Replacements in a minibinder against a DUF4625 domain protein

The target is a DUF4625 domain-containing protein from the Bacteroidota/Chlorobiota group.

Target sequence: MYSCEKDDSSVIDPILHFPIIDSAFISPTVFDTNRIDLSINARVSSVDPISSVKAKIIDPLGSQVTEVDLVLNGDLYTFNAAITPGCVLVGNYNVEFLAVTNSGLNSNTVTNTFQVINSNSIKPVVSIVYAPDSLLRPTGSELVPAFLQVQVNDPDGICDIEWARFNAVNPNGIPNPSNPFTMYDNGNPLPPFSDTVANDGKYSLTIYIGSSATLGDFSFKFFAKDRSDLTSDTLLKLINVHE

Starting binder sequence: MTKEEREEFRKALQELLGLVIGDGDPPSALTLDDDEEIEEFYEKFKKVKTPKEYSKIVAELVEKVKKK

The two are predicted to dock like this:
């Protein structure tokens, strides 16, 4: 490192000219689901030329949804567009702003928030993909597997489904002690999960009928809940256990 | 298996026994109180390749816990 020069030759300037985000704002601050139409604005002061102004959008679970570039328009850096998250989550989103100069100097960090709500949430709908109509009751210690699969549809998307379950009631009207049974959309093809494709909205479970099962119509009552806390109507399937 | 792993697997066995539909309470995995028996079933389930093999091991588990 050597001394500064006084002529018009370039000299290392020991004063760093950091950019400053003077203000930032988002409009509107509350959005309804499926599509987020954002106006993101920042005022940035800098002696040095600006290389980028970015806004990082973080979902309610802390995962980065996207990062957008703000473009200078008049005296504001702006971004106006629809942002469609990969999975639409209800809740508070964080937006982190950063400006960087051509020389690589970072600004102060500014954080804003916006909220996604679902004012028109529609409860999920459950339908049968597969269930047997009847099963032959085994003898002795043998078990008869029964594969059950339902489709859970939600107009707000598959990511909006929290769980799918069923209650079983025997032919005498006695609820099964293991109720409710959890069904799986986890992509594990082995029993009891029996699910070949994860996150496709098809929920599966294999159960087993033993020799002590009451003969007659078992009632299998399927239902699902979304992350907006809405529960589907109950779907009834009768399965006849016979000898 | 560690003690923690055996405890977790015993809970999984209890959940599995609940998938067997009968007239009363499901058999209790607590009747498998021998660590060697628990680990034996763990190895059997680990080797499963087909649903038919799985069903046989489940039936064996039910039979074992009923005899206690």
């Amino acid at each position: 490192m050597y001394s500064c020069e006084k002529d018009d030759s370039s000299v290392i300037d020991p004063i760093l000219h950091f950019p400053i985000i003077d203000s930032a704002f988002i409009s509107p601050t509350v959005f309804d689901t499926n599509r987020i139409d954002l106006s993101i604005n920042a005022r940035v002061s800098s002696v040095d030329p600006i290389s980028s102004v970015k806004a990082k959008i973080i979902d309610p679970l802390g995962s980065q949804v996207t990062e957008v570039d703000l473009v200078l328009n008049g005296d504001l850096y702006t971004f106006n567009a629809a942002i469609t998250p990969g999975c639409v989550l209800v809740g508070n989103y964080n937006v982190e702003f950063l400006a960087v100069t051509n020389s690589g100097l970072n600004s102060n960090t500014v954080t804003n928030t916006f909220q996604v709500i679902n004012s028109n949430s529609i409860k999920p709908v459950v339908s049968i993909v597969y269930a047997p109509d009847s099963l032959l009751r085994p003898t002795g210690s043998e078990l008869v597997p029964a594969f059950l699969q339902v489709q859970v549809n939600d107009p707000d998307g598959i990511c909006d489904i929290e769980w799918a379950r069923f209650n079983a009631v025997n032919p005498n009207g006695i609820p099964n002690p293991s109720n409710p049974f959890t069904m799986y959309d986890n992509g594990n093809p082995l029993p009891p999960f029996s699910d070949t494709v994860a996150n496709d909205g098809k929920y599966s479970l294999t159960i087993y009928i033993g020799s002590s099962a009451t003969l007659g119509d078992f009632s299998f009552k399927f239902f699902a809940k979304d992350r907006s806390d809405l529960t589907s109507d109950t779907l009834l399937k009768l399965i006849n256990v016979h000898e | 298996m560690t003690k923690e792993e055996r405890e977790e697997f015993r809970k999984a066995l209890q959940e599995l026994l609940g998938l067997v539909i009968g007239d009363g309470d499901p058999p209790s995995a607590l009747t498998l109180d021998d660590d060697e028996e628990i680990e034996e079933f763990y190895e059997k389930f680990k080797k499963v390749k087909t649903p038919k093999e799985y069903s046989k091991i489940v039936a064996e588990l039910v039979e074992k816990v009923k005899k206690k």

All structures and outcomes here come from computational prediction, not measurement, and real binding may differ.

1. I21Q+V58L. In the starting design, our first reference, the binder's loop residue Ile21 lies against target Phe181, Ile207, Ile209 and Phe218 and forms a backbone hydrogen bond with Tyr208. Binder Val58, in helix 3, touches target Leu143. The mutant is a poorer predicted binder, with no reliable placement on the target. A polar amide probably suits the hydrophobic surroundings of position 21 badly, although the larger leucine at 58 could also contribute.

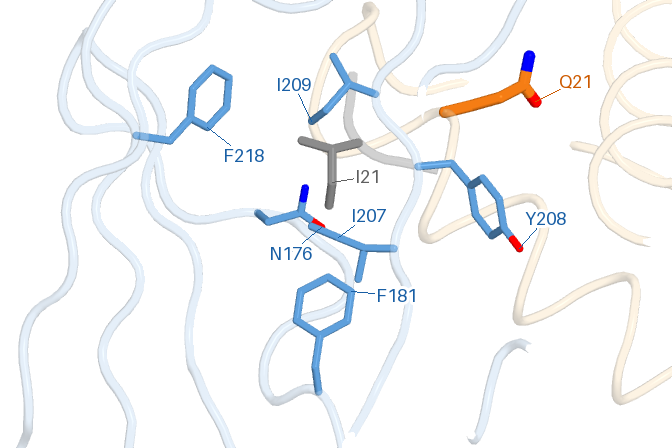
I21Q with the mutant laid onto the earlier pose, showing the old side chain in gray, the new one in orange, and target residues including Phe181, Ile207, Ile209 and Phe218 in blue. These views use one predicted model apiece and draw its polar contacts as dashes; the discussion ignores those that don't recur across predictions.

2. L19M. Binder Leu19, in helix 1, contacts target Phe181, Pro192 and Leu205, and its backbone hydrogen-bonds to that of Tyr208. The predicted effect is negative, and the binding geometry becomes uncertain. Methionine is also hydrophobic, so the likely problem is shape: its long, flexible side chain may fit poorly where the backbone has to approach the target's strand.

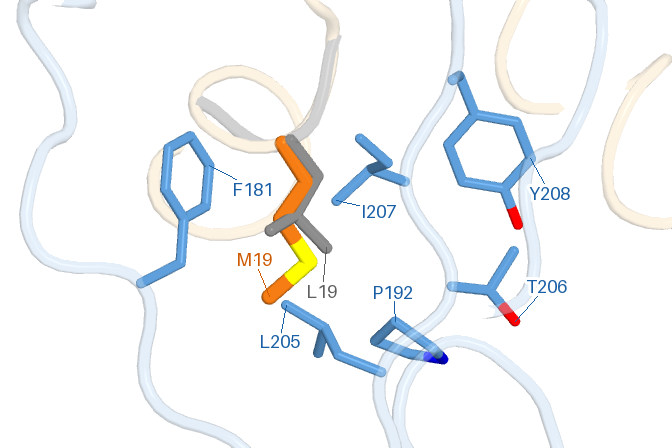
L19M with target Phe181, Pro192, Leu205 and Tyr208.

3. L19P+Y54M. Binder Leu19 holds the same hydrophobic contacts and backbone bond, while Tyr54 in helix 3 rests against target Pro191, Pro192 and Tyr208. This mutant ranks lower, and its position on the target is unresolved. Proline lacks an amide hydrogen and restricts the backbone, so it may distort the end of the helix that meets Tyr208. The effect of Met54 cannot be separated out.

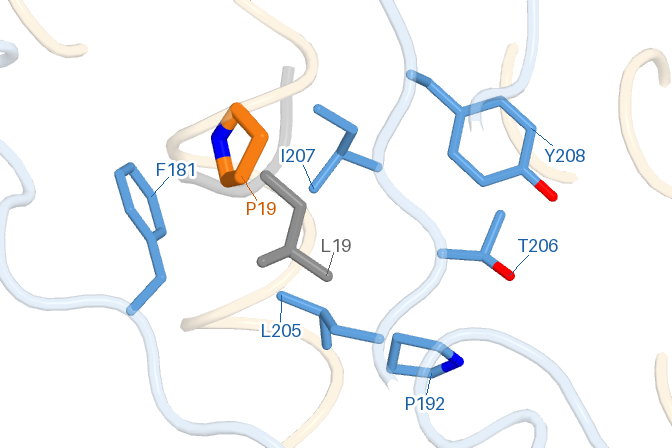
L19P with target Phe181, Pro192, Leu205 and Tyr208.

4. G18L+P51A. Binder Gly18, in helix 1, makes a backbone hydrogen bond to target Ser178, and Pro51 in helix 3 touches target Pro191. The mutant is a better predicted binder and becomes the reference. Leu18 keeps the bond to Ser178, Ala51 has no consistent target contact, and binder Tyr54 loses target Pro192. These contacts do not explain the gain. Leucine favors a helix more than glycine does and may steady this segment, but neither replacement is tested alone.

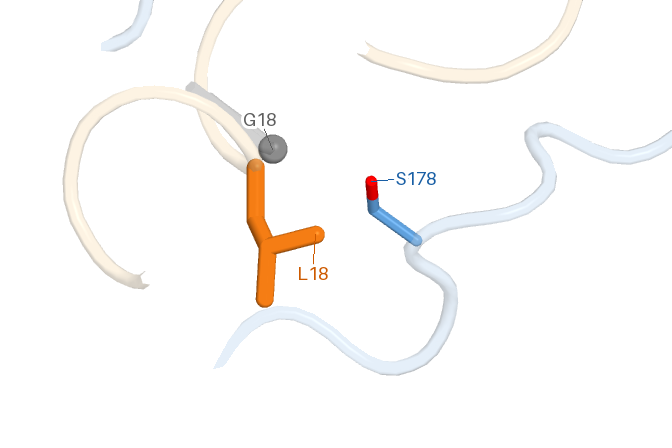
G18L with target Ser178.

5. L18V+D23S. Binder Leu18 bonds through its backbone to target Ser178, and the loop residue Asp23 only grazes target Ser212. The predicted effect is strongly negative, and no dependable pose emerges. Valine branches at the beta carbon and is less comfortable in a helix than leucine, which may unsettle the binding segment. Losing the carboxylate at 23 could matter as well.

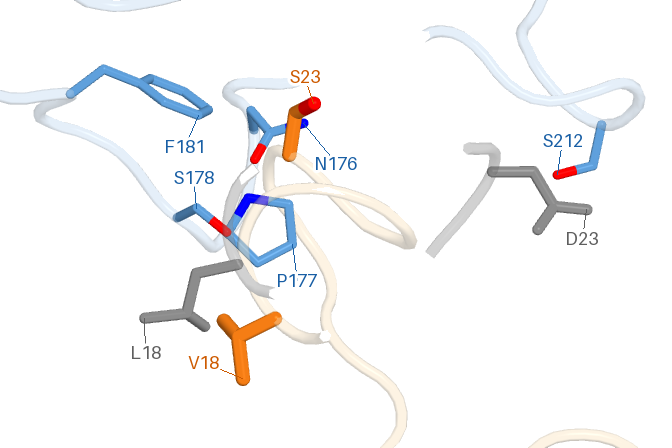
L18V+D23S laid onto the earlier pose, with target Pro177, Ser178, Phe181 and Ser212.

6. P26D. Binder Pro26 sits in a loop and leans on target Pro177. The mutant ranks about level with the reference, which stays. Asp26 makes no lasting target contact, the pose shifts, and binder Lys46 now touches target Ile12. The contact between the prolines seems dispensable, or else the new arrangement makes up for it.

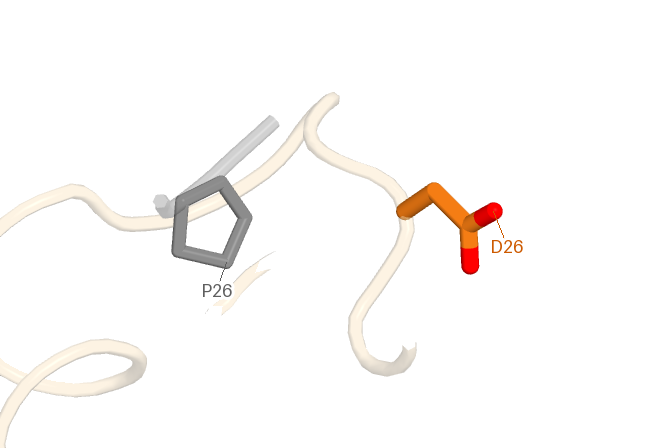
P26D with the old binder laid onto the new pose and no target residue near enough to draw.

7. A59V. Binder Ala59, in helix 3, touches target Leu143. The mutant is a much poorer predicted binder. Val59 still meets Leu143, but the pose moves, bringing binder Ala51 onto target Pro191 and binder Tyr54 onto Pro192. The added contacts do not account for the drop. A rigid branch so close to the helix backbone may force a less favorable fit against Leu143.

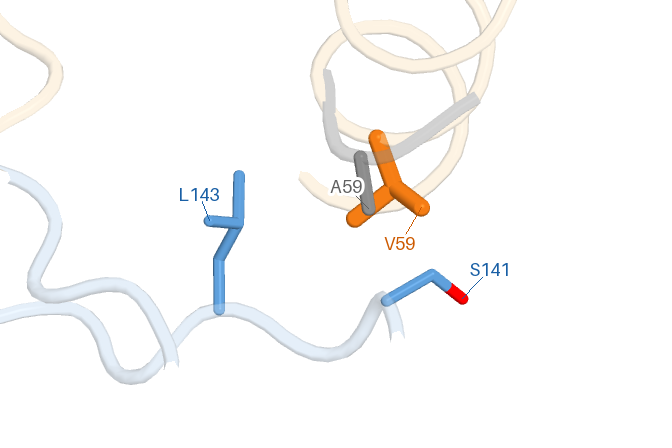
A59V with target Ser141 and Leu143.

8. L30K+Y54T. Binder Leu30 lies in a loop without regular target contact, and Tyr54 touches target Pro191 and Tyr208. The predicted effect is positive, and both replacements enter the reference. Lys30 also stays off the target, while Thr54 keeps only Pro191. In the shifted pose, binder Glu8 hydrogen-bonds to target Asn186, and both Glu8 and Phe9 reach target Phe193. Removing the bulky ring may let helix 1 settle against this target loop, and lysine may suit position 30 if it faces solvent. Their separate contributions are unknown.

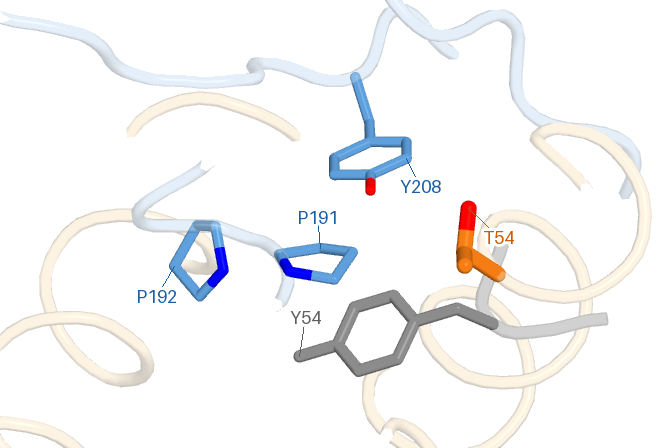
Y54T with target Pro191, Pro192 and Tyr208.

9. E15D+A59K. Binder Glu15, in helix 1, hydrogen-bonds to target Thr182, including its backbone, and Ala59 touches target Leu143. Predicted binding is essentially unchanged, so neither replacement is kept. The shorter Asp15 gives up Thr182 and lies against target Phe181. Lys59 contacts target Ser141 and Leu143 and bonds to the Ser141 backbone, while binder Asp23 also reaches Leu143. Gains and losses may cancel. Lysine being tolerated here suggests that valine's trouble at 59 is branching rather than size, though the reference has changed in between.

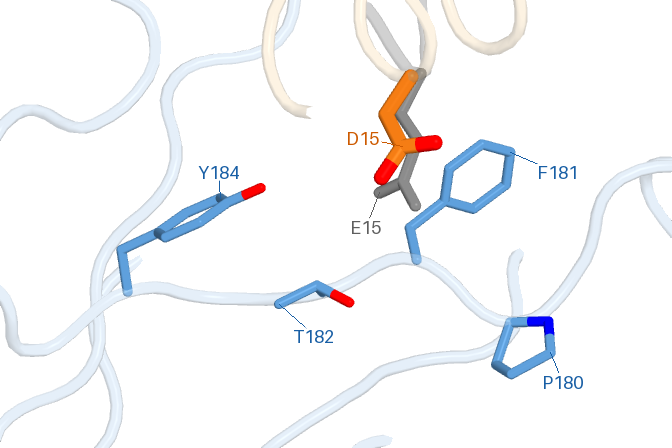
E15D with target Phe181, Thr182 and Tyr184.

10. A12Y+L13A. In helix 1, binder Ala12 nestles against target Tyr184, Pro192 and Phe193, and Leu13 just brushes Pro192. The mutant ranks about the same and is not carried forward. Tyr12 touches Pro192 and hydrogen-bonds to the backbone of target Pro191, while Ala13 is out of contact. The pose shifts: binder Leu18 bonds to target Ser178 and binder Leu19 meets Pro192 and Leu205, but binder Glu8 and Phe9 lose their hold on target Asn186 and Phe193. One set of contacts appears to be traded for another of similar value.

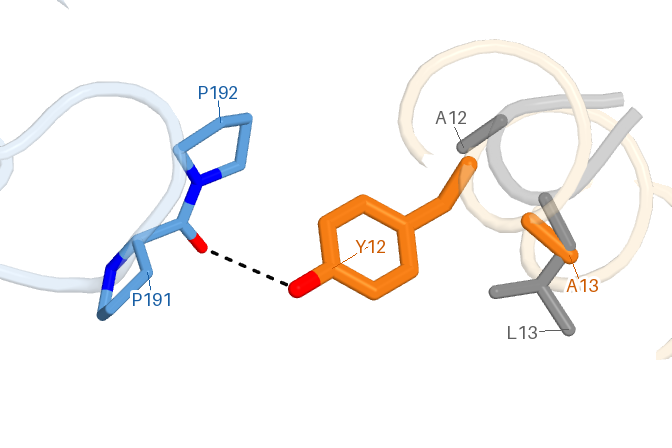
A12Y+L13A with target Pro191 and Pro192, the old binder laid onto the new pose.

11. A12Y. Binder Ala12, next to target Tyr184, Pro192 and Phe193, is now replaced alone. The predicted effect is neutral, and the reference stands. Tyr12 again touches Pro192 and bonds to the Pro191 backbone, with the same gains and losses elsewhere. The tyrosine is therefore enough to cause the rearrangement, probably by needing more room than alanine, and Leu13 seems to matter little in that setting.

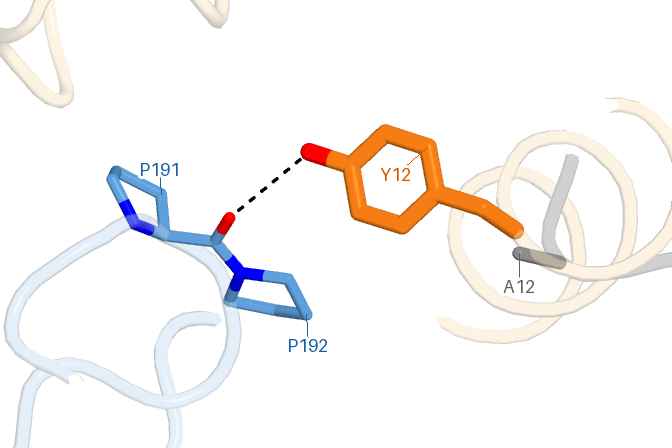
A12Y with target Pro191 and Pro192, the old binder laid onto the new pose.

12. E15I+S55L. Binder Glu15 hydrogen-bonds to target Thr182, and Ser55 in helix 3 sits against target Leu143 and Tyr208. This mutant ranks far lower. Ile15 makes only slight contact with target Tyr184 and Pro192, while Leu55 adds target Pro145 to the serine's partners. As the pose shifts, binder Leu19 gains target Pro192, Leu205 and the Tyr208 backbone bond, and binder Glu8 and Phe9 lose their contacts. Leucine may crowd helix 3 against the target, or position 15 may need a polar group. Losing the Thr182 bonds is unlikely to be the whole reason, since the Asp15 mutant loses them too.

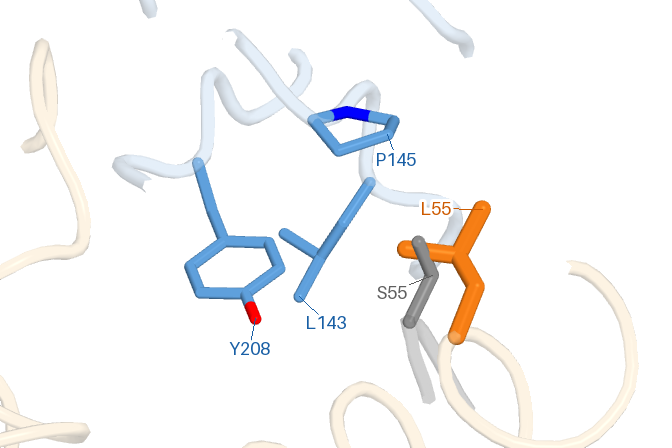
S55L with target Leu143, Pro145 and Tyr208.

13. V20L+Y42F. The binder's loop residue Val20 touches target Leu143 and Tyr208. Binder Tyr42, in helix 2, hydrogen-bonds to target Asn188 and rests on Leu190. The mutant is a poorer predicted binder. Leu20 retains only Leu143, and Phe42 has no stable target contact. Binder Leu19 again gains Pro192, Leu205 and the Tyr208 backbone bond, while Glu8 and Phe9 disengage. The missing hydroxyl may release helix 2 from the target loop, and leucine may fit beside Tyr208 less well than valine.

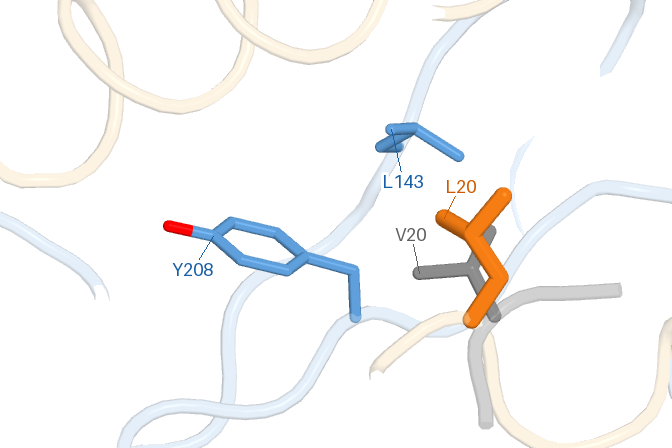
V20L with target Leu143 and Tyr208.

14. F9W+L18I. Binder Phe9 contacts target Phe193, and Leu18 lies against target Ser178 and Phe181. The predicted effect is negative. Trp9 meets target Leu190 instead, and Ile18 keeps only Ser178. Binder Ile21 gains target Ile207, but the hydrogen bonds from binder Glu8 to Asn186 and from Glu15 to Thr182 disappear. The larger ring may displace these polar contacts. Isoleucine, like valine, also puts a beta branch at 18, although neither is tested alone.

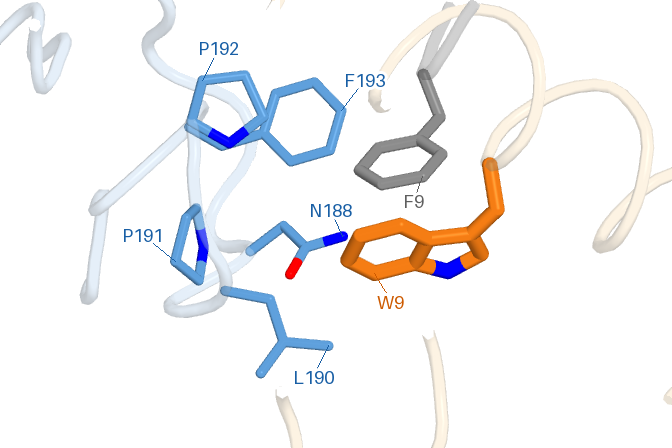
F9W with target Asn188, Leu190, Pro191 and Phe193.

15. F9V+I21H. Binder Phe9 rests on target Phe193, while Ile21, in this reference, only skims target Ser212. The mutant ranks much lower. Val9 hardly reaches Phe193, His21 makes faint contact with target Tyr208 and Ser212, and binder Pro26 touches target Pro177. Valine is probably too short to stand in for the aromatic ring. Histidine, like glutamine, may also be ill suited to the hydrophobic patch that Ile21 occupies in the starting pose.

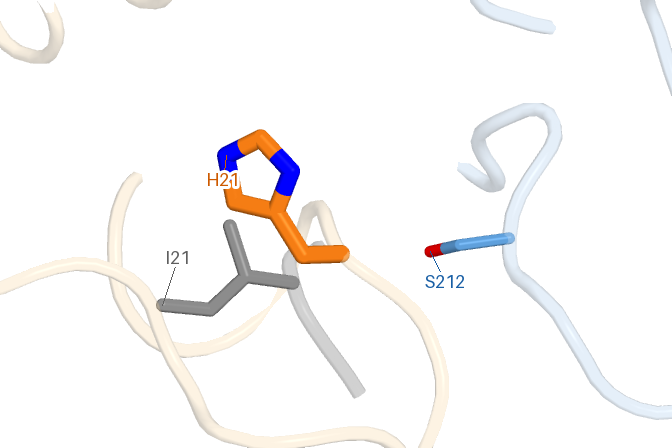
I21H with target Ser212.

16. K11R+V20A. Binder Lys11, in helix 1, lightly touches target Thr182 and Tyr184, and Val20 contacts target Leu143 and Tyr208. The result is a far poorer predicted binder. Arg11 makes no persistent contact, and Ala20 loses Leu143 and scarcely meets Tyr208. Since arginine preserves the charge at a marginal position, the lost hydrophobic bulk at 20 is the likelier cause, though it is not isolated.

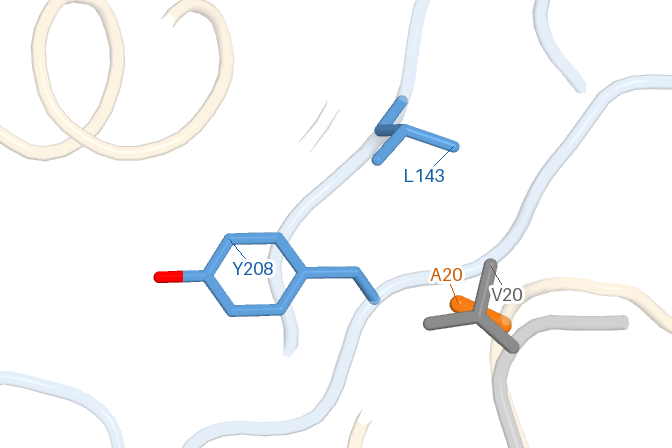
V20A with target Leu143 and Tyr208.

17. L19T. Binder Leu19 now lies against target Phe166, Phe181 and Ile207. The mutant ranks higher and becomes the reference. Thr19 contacts target Pro192, Leu205 and Ile207 and forms the backbone hydrogen bond with Tyr208. Binder Phe9 moves from target Phe193 to Leu190, binder Glu15 bonds to Tyr184, and binder Leu16 reaches Pro191, while Glu8 loses its contacts. Threonine is shorter than leucine or methionine and, unlike proline, keeps its amide hydrogen, so it may let the backbone sit more closely against the target's strand. The bond alone cannot explain the gain, because some lower-ranking mutants also form it.

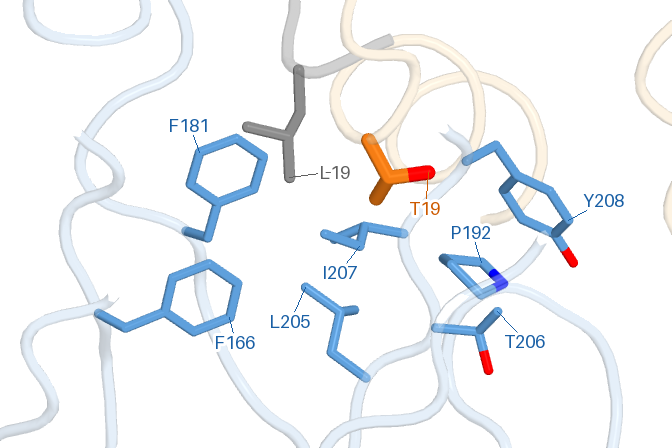
L19T with target Phe166, Phe181, Pro192, Leu205, Ile207 and Tyr208.

The best design carries G18L+L19T+L30K+P51A+Y54T. It is a far better predicted binder than the start, and its interface is modelled with confidence.

Final binder sequence: MTKEEREEFRKALQELLLTVIGDGDPPSAKTLDDDEEIEEFYEKFKKVKTAKETSKIVAELVEKVKKK

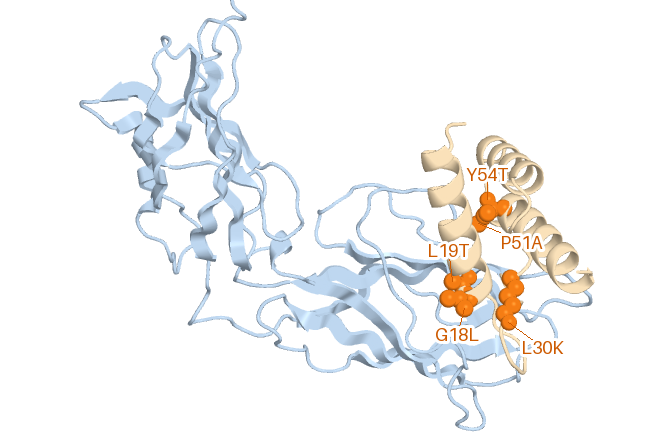
The final complex, with the target in pale blue, the binder in pale orange and the side chains that differ from the start as orange spheres.

The predictions favor a binder that pairs its backbone with the target around Tyr208 and Gly210, through positions 19 and 21. They prefer compact threonine at binder position 19, valine at 20 and hydrophobic isoleucine at 21, where it covers target Phe181, Ile207 and Ile209. Leucine suits position 18, whose backbone bonds to target Ser178.

On one side, the target loop from Leu190 to Phe193 is met by the binder's aromatic Phe9, Tyr42 and Phe45, along with Ala12, Leu16 and the small Thr54, while binder Glu15 supplies a polar bond to target Tyr184. On the other, binder Ser55, Val58 and Ala59 fit against target Leu143, with Ser55 bonding to its backbone.

The clearest replacements to avoid are methionine at binder position 19 and valine at 59, each unfavorable alone. Paired replacements argue more tentatively against proline at 19, beta branching at 18, polar residues at 21, resizing 9 or 20, large hydrophobic residues at 15 or 55, and removing the Tyr42 hydroxyl. Throughout, the predictions appear to favor side chains that fit closely over those that simply add hydrophobic bulk.